# Designing a minibinder for a coral F5/8 type C domain

Our target is an F5/8 type C domain-containing protein from Scleractinia.

Target sequence: MQSGKIRDNQLTASSHAKHFEAFKARLHGQSCWRSVQNDTGEFLEINFSSQKTYVNGISTQGDPQADNWTQQYYVAYYWGSVWKNLTQAYIEDVKIFQGNWDRTSTIIHPLEQRFYATAVRIYPLKWHGNIALRLELYSC

Starting minibinder: AEIVFPFKNPKDVKLFIEFLKEPKGRDIDTIKKAAKQILKKLKDNPDIPEEYKKELKEVYEELEKMEA

Modelled complex:
């Protein structure tokens, strides 16, 4: 459950900069997640503790303290014992989400392709400054 | 802080409306603000069907009845 019911240990990442741990990536929070390196392949992960979750939306924000934000990302989800990339509706190309352009705006994406998952990963593709994210996942 | 729904065409507005109809387990305050801001943004947009504007307004009014 993403609306404040996800415990800190359910938020993990490929890496994190000092003081920018994955659990700080809560939407509207006073900090954010930042990866240690600014590379594609870095990710933020939300684990639903083996609970099947039907995800229908995503929101993101940048770093509230400095000019760092993720401009584009793609999404992967764990279902059927494998990781899958979220694709565009009716085609198999990976969906590229347009993310943030400032520190504080909330960019909301209702999903055309909704999915079941027990975990979700956000993979930054483009960023300003450093990779930085605050995140909310919506379920139904 | 500003809430932004990036849309390219009228069908994206319909997708947003359907998303708003499923508010359970959500950050209701953010969702209410999103609906209000999008209604204002679309008010005078001639490319958006009036039916969608009406439907969005109705969904927003239902959201306002919900507790944060």
């Amino acid at each position: 459950m993403q609306s404040g019911k996800i415990r800190d240990n359910q938020l993990t990442a490929s890496s994190h900069a000092k003081h920018f741990e994955a659990f700080k990536a809560r939407l509207h929070g006073q900090s954010c997640w930042r990866s240690v390196q600014n590379d594609t392949g870095e990710f933020l992960e939300i684990n639903f503790s083996s609970q099947k979750t039907y995800v229908n939306g995503i929101s993101t924000q940048g770093d509230p303290q400095a000019d760092n934000w993720t401009q584009q990302y793609y999404v992967a989800y764990y279902w059927g014992s494998v990781w899958k990339n979220l694709t565009q509706a009716y085609i198999e190309d990976v969906k590229i989400f347009q993310g943030n352009w400032d520190r504080t705006s909330t960019i909301i994406h209702p999903l055309e392709q909704r999915f079941y998952a027990t975990a979700v990963r956000i993979y930054p593709l483009k960023w300003h400054g450093n990779i930085a994210l605050r995140l909310e996942l919506y379920s139904c | 802080a500003e809430i932004v729904f990036p849309f390219k065409n009228p069908k994206d507005v319909k997708l947003f409306i359907e998303f708003l109809k499923e508010p359970k387990g959500r950050d209701i305050d953010t969702i209410k603000k999103a609906a209000k801001q999008i209604l204002k943004k679309l008010k005078d947009n001639p490319d958006i069907p009036e039916e969608y504007k009406k439907e969005l307004k109705e969904v927003y009014e239902e959201l306002e009845k919900m507790e944060a």

Every structure and every effect on binding you will meet here is a computer prediction, not a measurement.

## 1. L15I+I31E

We begin on the binder's helices, where L15 rests against the target's P110, L111 and E112, and I31 against its Y138. Predicted affinity following these mutations turns out about the same, so the starting design remains our incumbent, the best so far. I15 gives up L111, E31 only grazes Y138, and binder R26 loses its hydrogen bond to target N56. Either these contacts matter little, or the mutations offset each other.

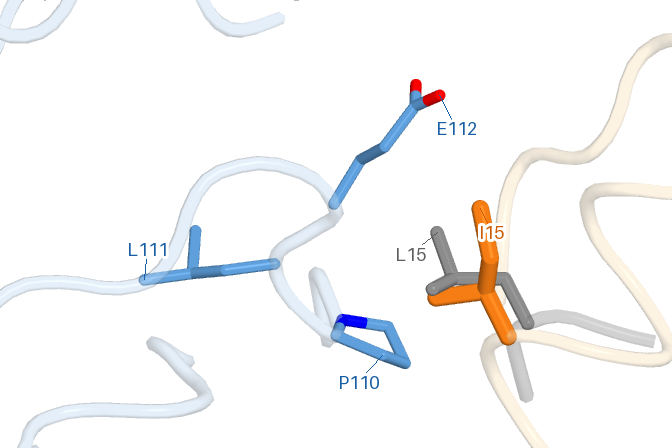
L15I beside target P110, L111 and E112, with the old side chain gray, the new one orange and target residues blue. In every panel, a dashed line is a polar contact in that particular model; a bond that most other predictions lack is treated as absent in the text.

## 2. E2Y+L15F+T30S

Here we change L15 again, along with E2, which pairs backbone to backbone with target T106, and T30, which hydrogen-bonds to target H28. Versus the incumbent, this variant is predicted to be a far weaker binder. It finds no reliable docking position. Phenylalanine may be too bulky at 15, but we can't separate the three mutations.

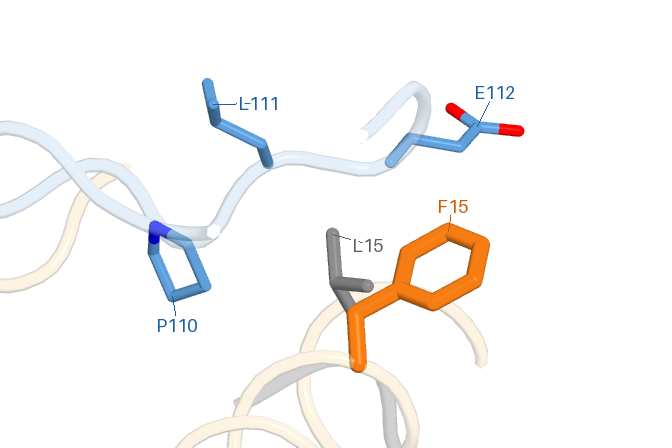
L15F with target P110, L111 and E112.

## 3. A1Q+F19N+D27Y

Binder F19 lies against the target's N56, I108, P110 and Y138, while A1 touches its T104 and D27 hydrogen-bonds to its H28. With all three replaced, predicted binding deteriorates sharply. We have no trustworthy complex to inspect. Trading a broad aromatic ring for a small polar amide is my main suspect, though the others may contribute.

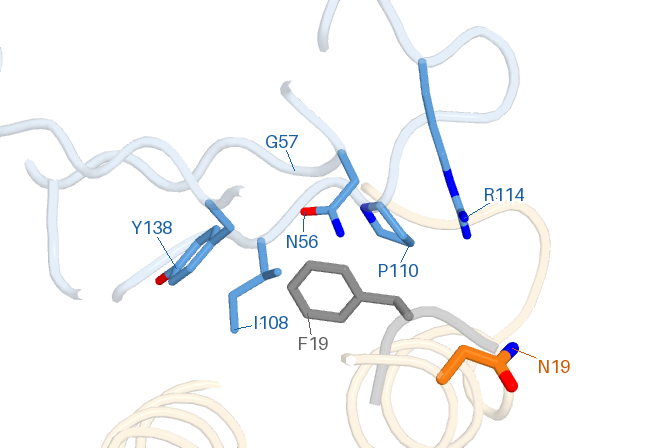
F19N with target N56, I108, P110 and Y138.

## 4. V4I+V59F

Binder V4 touches the target's W101 and I107, and its backbone hydrogen-bonds to T106 and I108. V59, in the third helix, has no lasting target contact. Honestly, this mutant looks like a step backward in predicted binding. Its placement is uncertain. Isoleucine might crowd the backbone pairing, or phenylalanine might disturb the binder's fold.

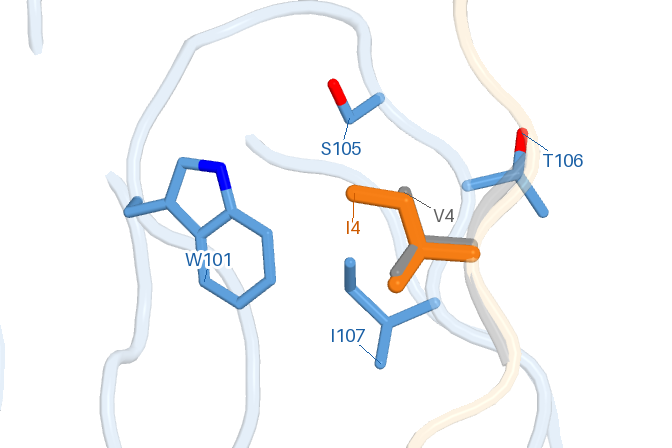
V4I with target W101, S105, T106 and I107.

## 5. I3V+L15I

Now we pair L15I, beside target P110, L111 and E112, with a mutation at I3, which leans on target T106. Computed affinity turns out higher, and this becomes the incumbent. V3 keeps T106, and I15 keeps P110 and E112. Both are compact, branched hydrophobic residues that may fit more comfortably, but no new contact explains the gain.

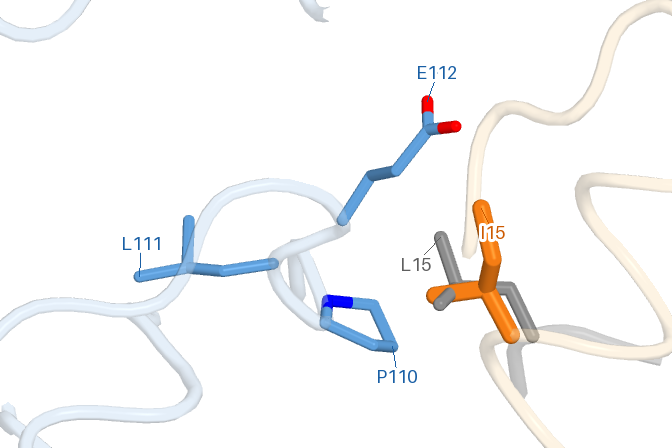
L15I with target P110, L111 and E112.

## 6. F16R+K24L

Binder F16 sits on target P110, while K24 has no regular partner on the target. Against the incumbent, this variant is probably much the weaker binder. R16 still reaches P110 and L24 stays clear; binder V3 shifts from target T106 to I108, which binder F5 now also touches. An aromatic face stacks well on proline, and a flexible, charged arginine may be a poor substitute.

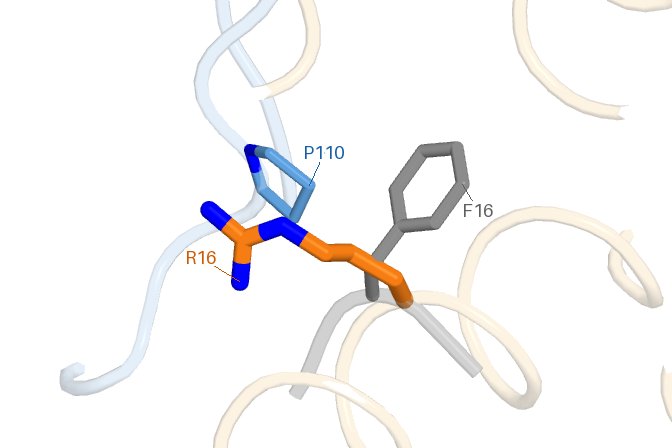
F16R with target P110.

## 7. K24Q+T30Q

We return to the unengaged K24, and to T30 with its hydrogen bond to target H28. Relative to the incumbent, modelled binding deteriorates. Q24 merely skims the target, and Q30 bonds to target Y138 instead. Meanwhile binder D27 loses target H28, and binder I31 loses Y138. The longer glutamine at 30 may pull this region away from the histidine.

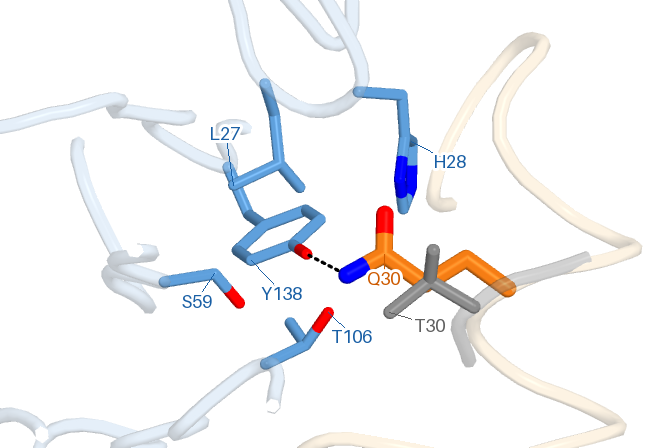
T30Q with target L27, H28 and Y138.

## 8. E22S+K33D+V59A

Binder E22 is busy: it hydrogen-bonds to the target's N56, forms a salt bridge with R114 and touches C140. K33 and V59 make no steady target contact. Frankly, the prediction looks like a wash, and we keep the incumbent. S22 retains only C140, and the other two stay uninvolved. So the salt bridge seems dispensable in this combination, unless the accompanying mutations compensate.

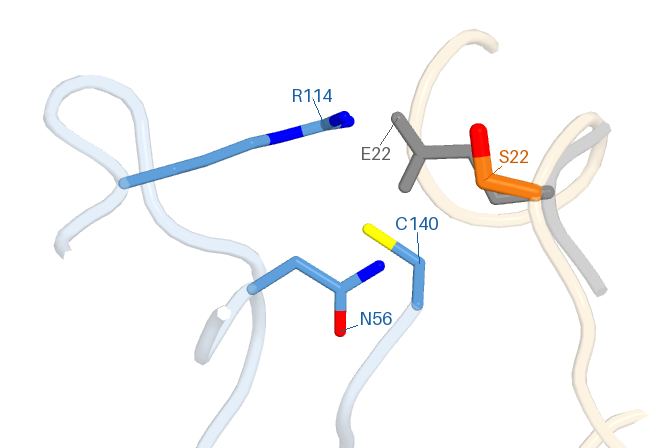
E22S with target N56, R114 and C140.

## 9. V3S+R26L

In the incumbent, V3 rests on target T106, and the binder's R26 just brushes target Q2 and Y138. Predicted affinity following these mutations turns out lower. S3 only skims T106 and I108, L26 has no stable contact, and binder F19 slips off I108. Serine probably offers too little hydrophobic surface against the target strand, though R26L may share the blame.

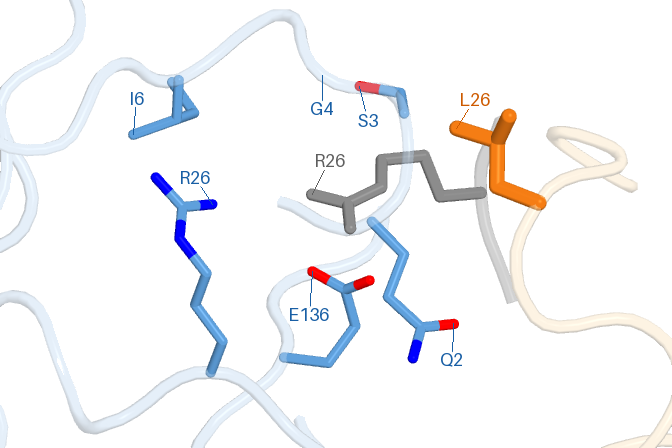
Binder R26L with the target's Q2, S3, G4, I6, R26 and E136.

## 10. K11A+E18D+I31L

Binder K11 forms a salt bridge with target E112, E18 grazes target R114, and I31 lies on target Y138. This variant is likely a weaker binder than the incumbent. Alanine cannot make the bridge, D18 remains marginal, and L31 only brushes I108 and Y138. Since design 1 tolerated a looser contact at 31, the missing charge pair is the more tempting explanation.

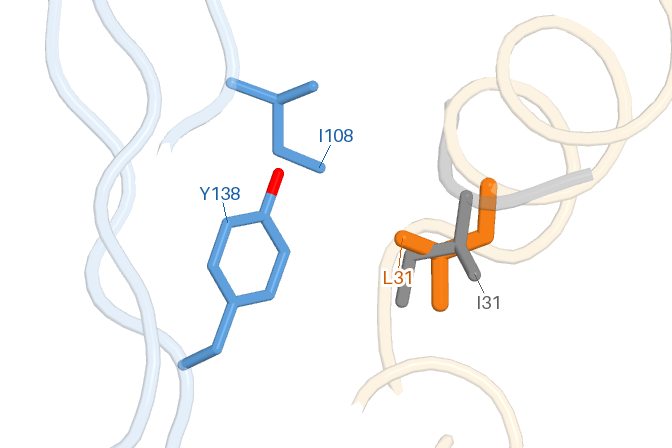
I31L with target I108 and Y138.

## 11. A1G+P23Y+E67A

Binder A1 touches target T104, P23 hardly reaches target S139, and E67 has no steady partner across the interface. With these mutations, predicted binding improves greatly, and we have a new incumbent.

Y23 now lies against target Y138, while G1 only grazes T104 and A67 stays uninvolved. Binder F5 picks up target I108 and P6 picks up Q98, although binder V4 loses I107 and I31 loses Y138. Aromatic packing between the tyrosines is an attractive explanation, but P23Y is never tested alone.

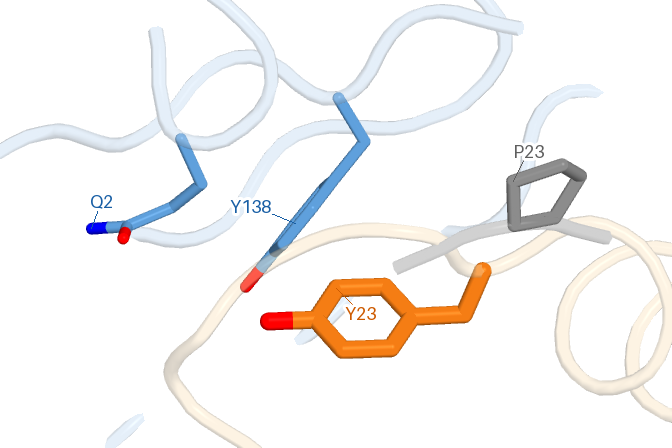
P23Y with target Q2 and Y138, the old binder laid onto the new pose.

## 12. F5Y+F19L+D27Q

Binder F5 covers target I108 and P110, F19 spans those plus N56 and Y138, and D27 bonds to target H28. Honestly, this looks like a big step backward in modelled binding. Y5 keeps its partners, but L19 loses I108 and Y138, and Q27 trades H28 for target E136 and Y138. Binder V4 and I31 regain their earlier contacts, while P6 loses Q98. As in design 3, we may need the ring at 19, the aspartate at 27, or both.

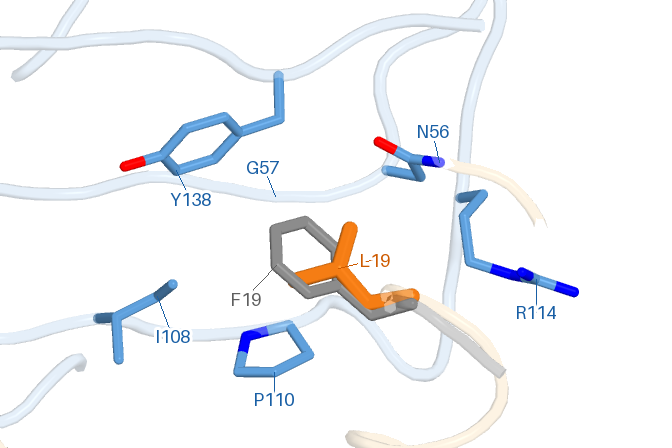
F19L with target N56, I108, P110 and Y138.

## 13. N9S+K40E

Neither N9, in a binder loop, nor K40, in its second helix, has a lasting target contact. Computed affinity comes out essentially unchanged, and the incumbent stays. Neither replacement engages the target, which probably explains why even a charge reversal passes quietly.

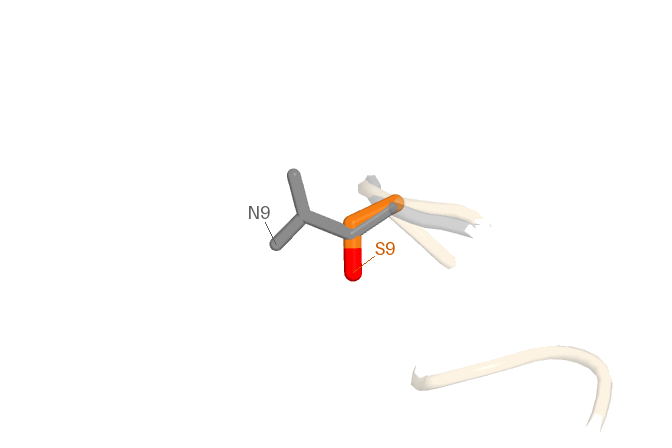
N9S, with no target residue close enough to draw.

## 14. E22S+K40E

Now K40E, off the interface, joins a mutation at E22, the partner of target N56, R114 and C140. Versus the incumbent, we expect a far weaker binder. S22 holds N56 and C140 but loses the salt bridge. Binder F5 and P6 let go of target I108 and Q98, despite some contacts gained elsewhere.

K40E seemed harmless in design 13, which points toward E22S. Yet design 8 tolerated that serine, so the value of the bridge apparently depends on the surrounding sequence.

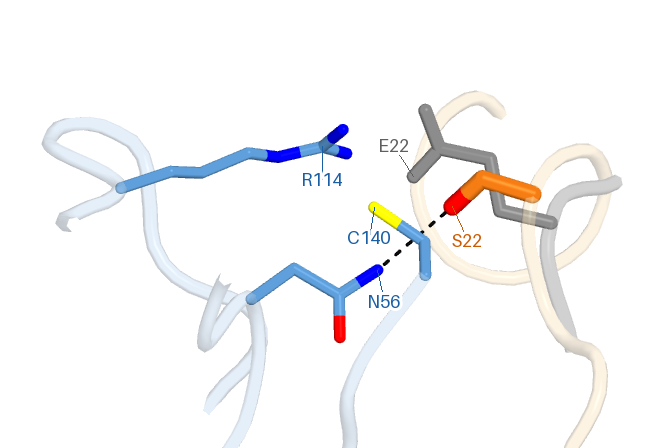
E22S with target N56, R114 and C140.

## 15. E2L+E22Q+D27M

These three binder residues are all acidic: E2 pairs with target T106 through its backbone, E22 bridges to target R114, and D27 bonds to target H28. Predicted binding deteriorates badly. L2 preserves the backbone pairing, Q22 makes a hydrogen bond to R114 but loses N56, and M27 has no steady partner. Binder F5 and P6 again lose I108 and Q98. Weakening the polar links at 22 and 27 together plausibly accounts for the drop.

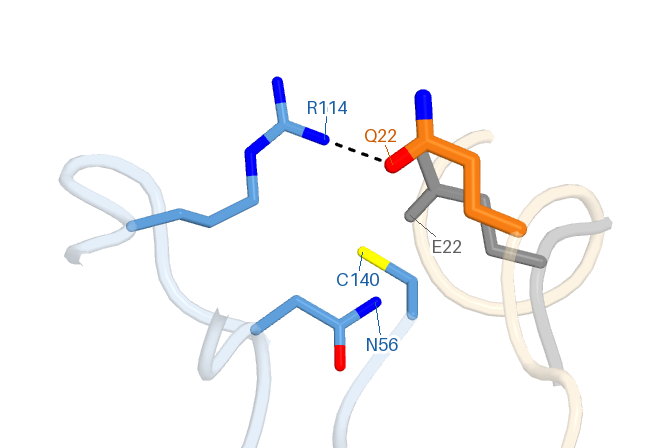
E22Q with target N56, R114 and C140.

## 16. D29K+L42I+V59A

These positions lie in the binder's second and third helices, none in steady contact with the target. The mutant looks like an improvement in predicted binding, and it takes over as incumbent. The new side chains don't engage the target either, but binder I31 settles back onto target Y138. Perhaps the helices pack differently; the contacts don't tell us which mutation helps.

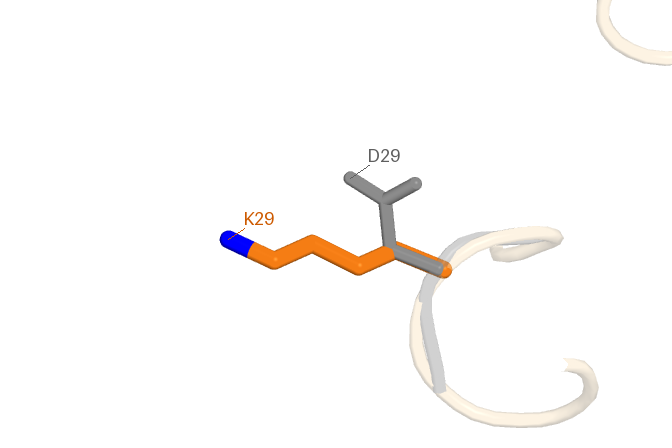
D29K, with no target residue close enough to draw.

## 17. F16L+E22Q

We revisit binder F16, on target P110, and E22, beside target N56, R114 and C140. Predicted affinity turns out lower. L16 only grazes P110, and binder F19 loses target I108. Q22 hydrogen-bonds to both N56 and R114, but without the charge pairing. Binder G1 and E2 gain backbone bonds to target T104 and S105, and V4 regains I107. Those gains apparently fail to offset losing the ring, the charge, or both.

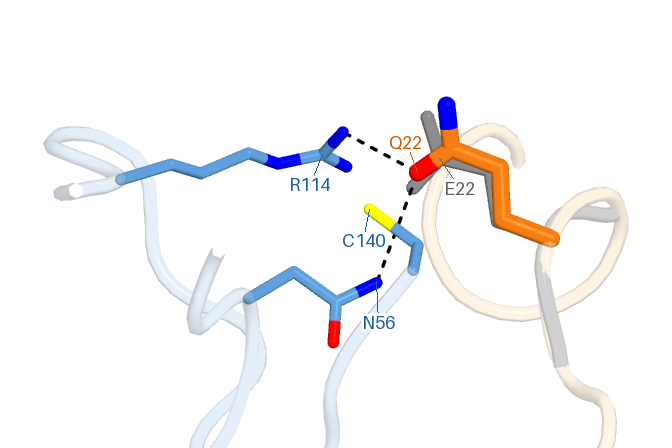
E22Q with target N56, R114 and C140.

## What this target wants

Our best is design 16, carrying A1G+I3V+L15I+P23Y+D29K+L42I+V59A+E67A. Its interface is confidently modelled, and it is predicted to bind far better than the start.

Final sequence: GEVVFPFKNPKDVKIFIEFLKEYKGRDIKTIKKAAKQILKKIKDNPDIPEEYKKELKEAYEELEKMAA

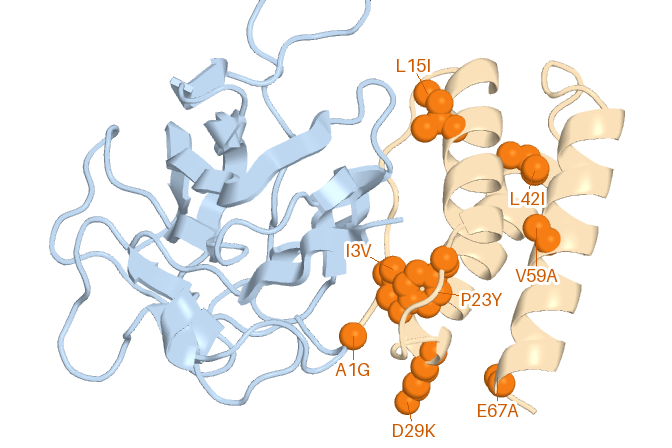
The final complex, target pale blue and binder pale orange, with side chains that differ from the start as orange spheres.

So what do the predictions favor? First, an extended segment whose backbone, at binder positions 2 and 4, pairs with the target strand at T106 and I108. Valine suits positions 3 and 4, and P6 rests on target Q98, I107 and H109.

Second, they favor a hydrophobic cover over target I108, P110 and Y138: phenylalanines at binder positions 5, 16 and 19, isoleucine at 15 and tyrosine at 23, with I31 in a supporting role.

Third, they favor polar partners around that patch: binder K11 for target E112, E22 for target N56 and R114, and D27 and T30 for target H28. The need for E22 varies with context, but every later design that replaces it fares worse.

They argue against giving up the rings at 16 and 19, putting serine at 3, or disturbing the links to H28, while positions 9 and 40 look tolerant. Since these mutations all come in groups, treat each preference as an inference to test.